# Nanobody design against an HNH nuclease domain-containing protein

The target was an HNH nuclease domain-containing protein: MKPIDRFNSKVKPKGSCLEWQASRFSSGYGQFFADGKNHRAHRWLYEHVNGKLSDGLVVRHTCDNPACVNIEHLEVGTQQDNINDKVLRGRQLRGENHGRALLTREDVERIRESNETHRELAKRFSVSEGCINNIKLRRTWK

The starting nanobody, numbered sequentially like the target: EVQLVESGGGLVQAGGSLRLSCVASGITLSNRTLAWYRQPPGNERDWVATIQGDLPLYADSVKGRFTVSRDNAKNTLYLQMNSLEPEDTATYYCWDFTDIIWGQGTLVTVSS

Backbone model:
Amino acid sequence: MKPIDRFNSKVKPKGSCLEWQASRFSSGYGQFFADGKNHRAHRWLYEHVNGKLSDGLVVRHTCDNPACVNIEHLEVGTQQDNINDKVLRGRQLRGENHGRALLTREDVERIRESNETHRELAKRFSVSEGCINNIKLRRTWK
Amino acid sequence: EVQLVESGGGLVQAGGSLRLSCVASGITLSNRTLAWYRQPPGNERDWVATIQGDLPLYADSVKGRFTVSRDNAKNTLYLQMNSLEPEDTATYYCWDFTDIIWGQGTLVTVSS
């Protein structure tokens, strides 16, 4: 049985996600055994479709589900980008969430490409103007 | 307006085959994650198959009998159903993971 067929046998839909149904790492990421080692399922699938990534790159979820293997919900980033996302998300969950929302990499790209003022962007994405400024100056989300 | 329109349903004898089509308008289906679901009479909708890009996934109950595919030039999702059983009787719907929309359904009846 080809690895991709075995992979797909462990996946089921959940809402807009495709969710891994077998064992997971403690992080919540799906665990897929292939080629003599355990892989993060979403990274294995991403590389199966798009080719192998260099070791400094990670595959990140754009959804809230770490077990998701829907390719539309996966993007490439660096390890520092992944750490920064966790810090920002954790901060907003722990009580600095007065009008603040979790930002994704996609949101950051929209902010950087926009001609709207910092005030307009802050209102639209429910963050402070300082947060917008740091994103535009690449002090966060490099 | 975005629409998904299923067709190809009908009455078929057990062991027979049907090919369902789902034609999209208002969106382009290429590279989307799409699915077929079915709702047996008096029951909830059940997942049948998904395609992400060119990678198919199947429910255990249909593996080896059903094939999902996409024709990007025709903007159409297909479900080839072989070796049909009475338990396959249902209204079949296509579904788009991206825009969260359903088609209107096509009825398949498999007689014994």

All structures and binding effects described here were computed, not measured.

## 1. F97V

In the binder's CDR3, F97 lay against target P13, S16 and L18. With F97V, predicted affinity worsened, and no reliable pose emerged. Valine is also hydrophobic, but was probably too short to cover the surface that the ring had spanned.

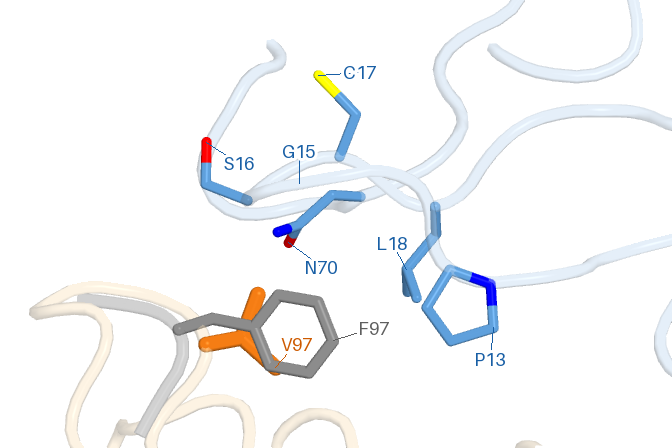
F97V near target P13, S16 and L18, with the old side chain gray, the new one orange and target residues blue. These views use one predicted model apiece and draw its polar contacts as dashes; the text counts only contacts that most of the models share.

## 2. T50Q and F97I

This variant changed both binder T50, a CDR2 residue resting on target L18, and the F97 ring. The pair hurt predicted binding and left the placement uncertain. A long, polar glutamine may have suited the leucine poorly, or isoleucine may have been an inadequate substitute for the ring.

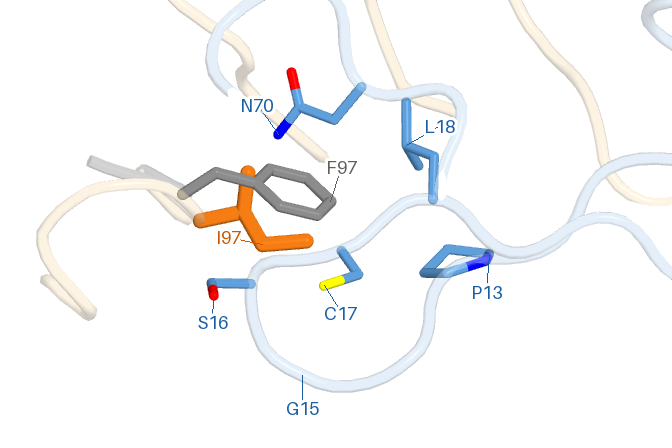
F97I laid onto the earlier pose, near target P13, S16 and L18.

## 3. R32F, P56N, F97W and T98I

Besides F97, these mutations replaced binder R32 in CDR1, which grazed target E72; T98, which hydrogen-bonded to E72; and P56, whose backbone bonded to target N8. Modelled engagement of the target waned, and the complex could not be placed with confidence. Hydrophobic groups beside the glutamate or an oversized ring at 97 could each have been responsible.

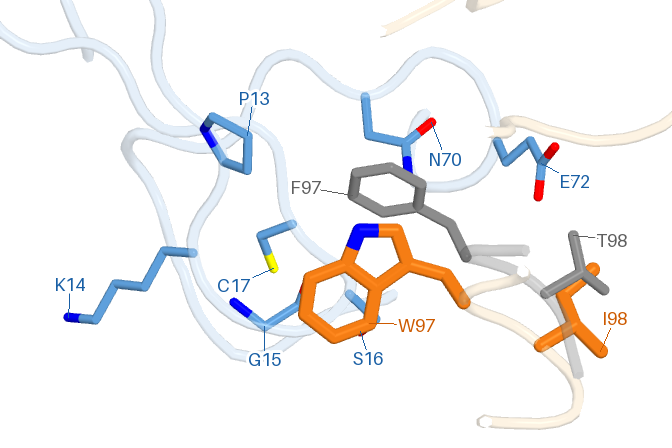
F97W and T98I laid onto the earlier pose, near target P13, S16 and E72.

## 4. L57F

Binder L57, in CDR2, packed against N8 on a target helix and V11 on a strand. L57F was predicted to impair binding, and yielded no trustworthy pose. The ring may have been awkward to accommodate in this version of the binder, but the contacts did not establish a cause.

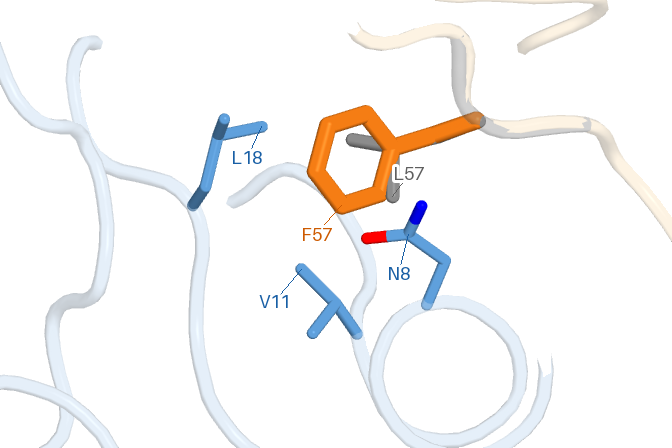
L57F laid onto the earlier pose, near target N8, V11 and L18.

## 5. R32K, L57I and T98A

Binder R32 and T98 both met target E72, the first only lightly, while L57 lay on target N8 and V11. With all three replaced, the binder ended up binding better in the model, and became the best design so far.

K32 formed a salt bridge with E72, I57 kept the leucine's partners, and A98 gave up the hydrogen bond. The charge pairing plausibly outweighed that loss, although no mutation was tested alone.

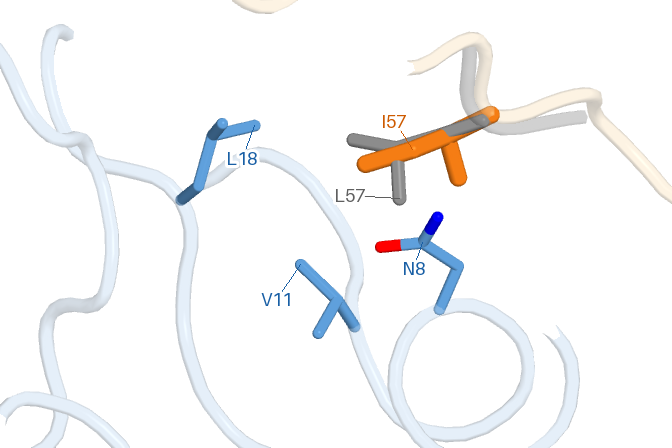
L57I beside target N8, V11 and L18.

## 6. T50S and L55N

Both CDR2 residues had hydrophobic partners: binder T50 touched target L18, and binder L55 touched target I4. Predicted affinity fell sharply, with no dependable pose. Serine lacks threonine's methyl group and asparagine is polar, so either mutation could have weakened nonpolar packing.

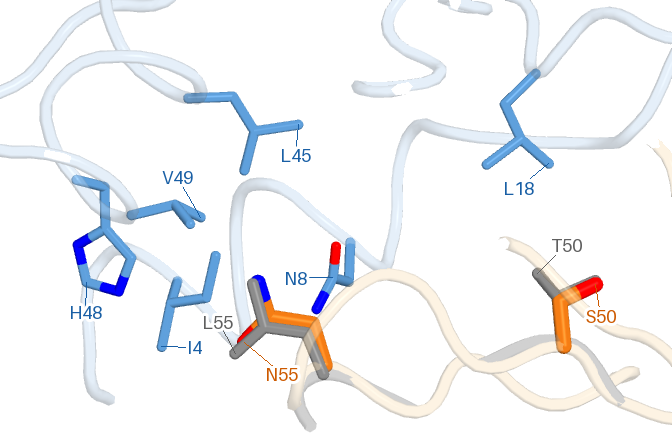
L55N and T50S laid onto the earlier pose, near target I4 and L18.

## 7. K32T, T33G, Q52E and L55F

Binder K32 paired with target E72, and T33 hydrogen-bonded to target N70 and, through its backbone, to E72. Binder Q52 bonded to the backbone of target V69 and I71, while L55 covered target I4. Changing all four badly hurt predicted binding, and the binder found no convincing position.

The variant probably dismantled much of the polar network along this target loop. Glutamate, for instance, cannot donate hydrogen bonds as glutamine's amide does, and it brought a negative charge toward E72.

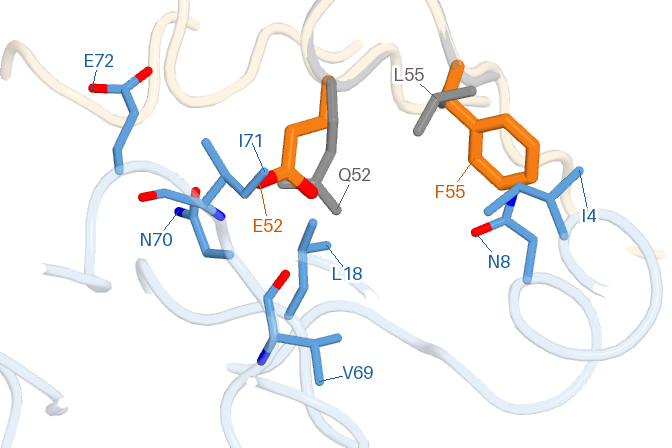
Q52E and L55F laid onto the earlier pose, near target I4, V69, I71 and E72.

## 8. K32L and I57L

These mutations replaced the binder lysine paired with target E72 and restored the original leucine beside target N8 and V11. Computed engagement dropped steeply, and the pose became uncertain. Loss of the salt bridge was a plausible cause, since leucine at 57 had been compatible with the starting pose, but the two effects were not separated.

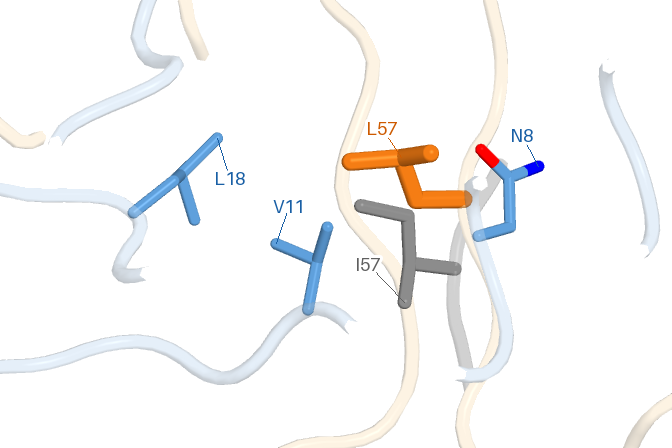
I57L beside target N8, V11 and L18.

## 9. P56Q and F97I

In the best design so far, binder P56 only brushed target N8, whereas F97 still covered target P13, S16 and L18. The double mutation was predicted to impair binding severely, and gave no reliable complex. As with F97V, losing the ring seemed the likelier problem, though removing proline could also have loosened CDR2.

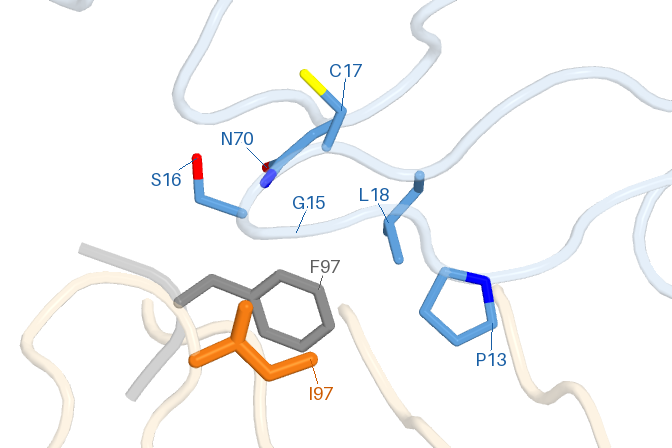
F97I near target P13, S16 and L18.

## 10. T50V

Binder T50 presented a partly polar side chain to target L18. With T50V, the binder ended up with far better predicted binding, and this became the best design so far.

V50 kept L18 and also packed against target P13. Valine has nearly the shape of threonine, with a methyl in place of the hydroxyl, so it probably filled this hydrophobic spot without burying a polar group. That reading also fitted the losses in the variants carrying glutamine or serine here.

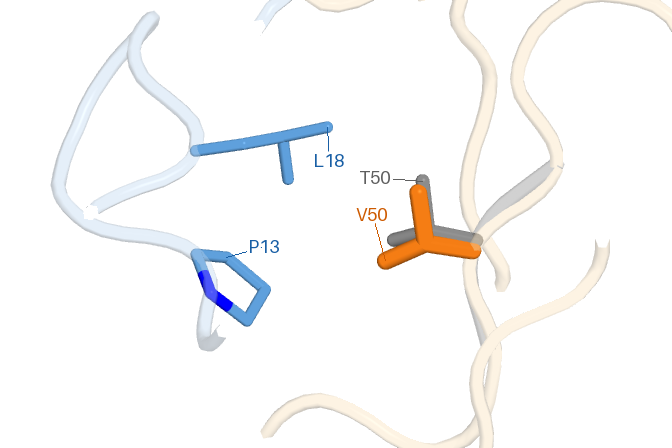
T50V beside target P13 and L18.

## 11. G53V and I100E

Neither binder G53 in CDR2 nor I100 in CDR3 had a persistent contact with the target. Predicted affinity improved, and both mutations were carried forward.

The pose shifted, with V53 lightly touching target V49 and I71, and E100 resting on target S16. Binder K32 lost its salt bridge to target E72, but binder D96 also ceased to sit near that like charge. The gain could have come from the added contacts, reduced repulsion or both.

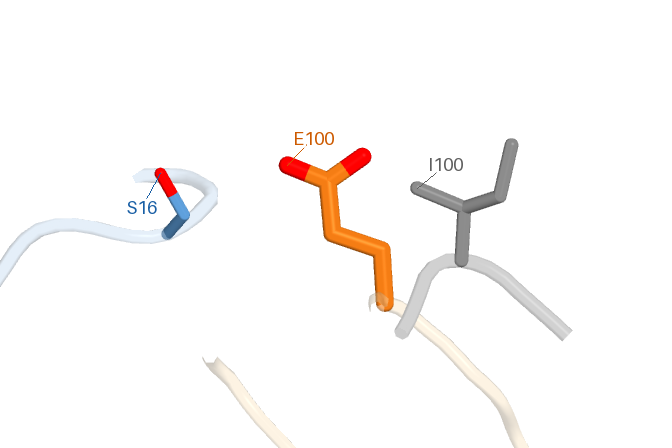
I100E beside target S16, with the old binder laid onto the new pose.

## 12. D54S, L55I, P56L and D99N

Binder L55 lay on target I4, and the P56 backbone hydrogen-bonded to target N8; binder D54 and D99 made no lasting contact. Together the mutations helped predicted binding, giving a new best design so far.

I55 and L56 preserved the earlier interactions, and S54 and N99 remained uninvolved. Binder V53 now packed properly against target V49. CDR2 may have settled more closely, or removing two negative charges may have helped, but no single mutation could be credited.

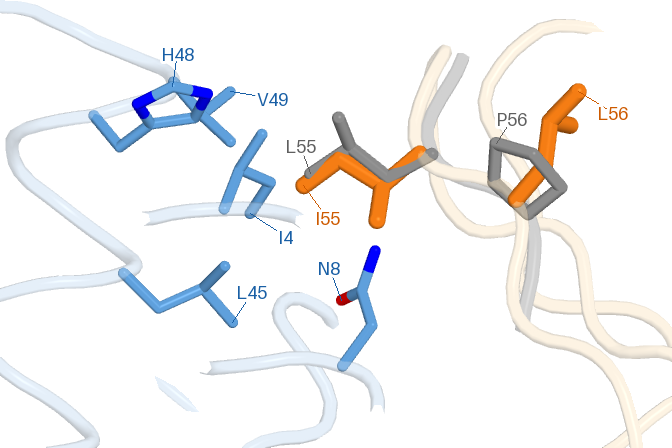
L55I and P56L near target I4, N8 and V49.

## 13. I57F

Binder I57 sat against target N8 and V11. With I57F, modelled engagement persisted essentially unchanged, and isoleucine was retained.

The ring kept both partners and reached target L18, but the backbone bond from binder L56 to N8 disappeared, perhaps cancelling the benefit. Phenylalanine had been harmful here in variant 4, so its effect apparently depended on the surrounding binder residues.

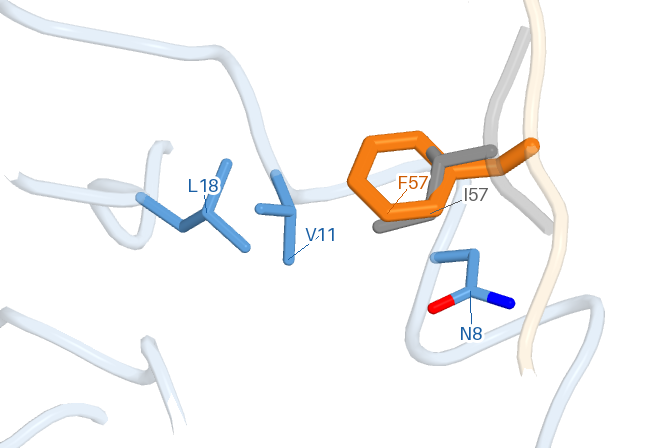
I57F beside target N8, V11 and L18.

## 14. Q52V, V53F and A98Y

Binder Q52 packed against target L18 and I71 and bonded to the backbone of V69 and I71. Binder V53 met target V49, and A98 skimmed target E72. The three mutations were predicted to weaken binding greatly, and no credible pose was found. Valine could not supply glutamine's side-chain hydrogen bonds, and the new rings may have crowded the interface.

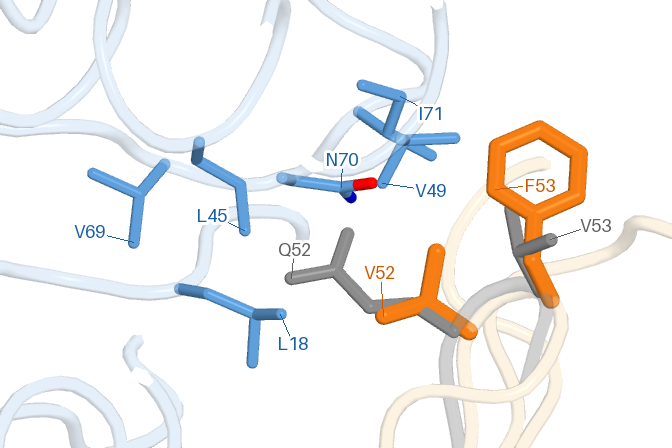
Q52V and V53F laid onto the earlier pose, near target L18, V49, V69 and I71.

## 15. T33W, V50I, L56Y and A98R

Binder T33 nestled among target L18, N70 and E72, hydrogen-bonding to the latter two. Binder V50 lay on target P13 and L18, the L56 backbone bonded to target N8, and A98 was at the edge of target E72. The variant ended up binding far worse in the model, with no settled placement.

Every replacement added bulk. Tryptophan at the closely surrounded position 33 was a natural suspect, though the other mutations could not be cleared.

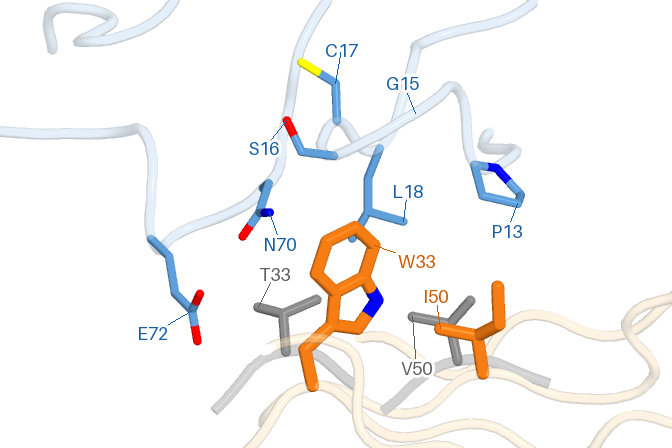
T33W and V50I near target P13, L18, N70 and E72.

## The best design overall

Variant 12 was the best design: EVQLVESGGGLVQAGGSLRLSCVASGITLSNKTLAWYRQPPGNERDWVAVIQVSILIYADSVKGRFTVSRDNAKNTLYLQMNSLEPEDTATYYCWDFANEIWGQGTLVTVSS

It carried R32K, T50V, G53V, D54S, L55I, P56L, L57I, T98A, D99N and I100E. Its predicted binding was far better than at the start, and its interface was modelled with confidence, with the salt bridge from binder K32 to target E72 present again.

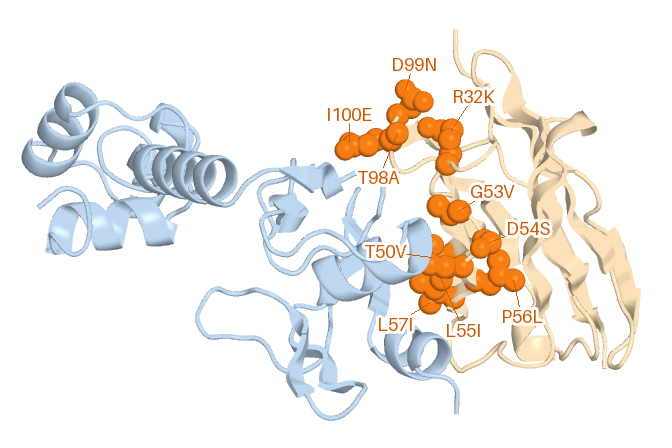
The final complex, with the target pale blue, the binder pale orange and side chains that differ from the start as orange spheres.

## What the predictions favor

The predictions favored hydrophobic cover for target P13 and L18, supplied by binder V50 and F97, with framework W47 against target K12 and P13. Valine at 50 was the only isolated improvement. Every variant that replaced F97 fared worse, whether the substitute was smaller or larger.

Along the target loop from V69 to E72, they favored polar partners: a small hydrogen-bonding T33, the amide of Q52 and a positive K32, although the salt bridge was absent in one improved variant. At the periphery, aliphatic binder residues suited target V49 (V53), I4 (I55) and N8 and V11 (I57). Binder 56 bonded to N8 through its backbone as either proline or leucine, and E100 touched target S16.

The changes to avoid were polar residues at binder 50 or 55, loss of the hydrogen-bonding side chains at 33 and 52, and added aromatic bulk, which never improved predicted binding. Most of these warnings came from combined mutations, so they are less certain than the preferences for V50 and F97.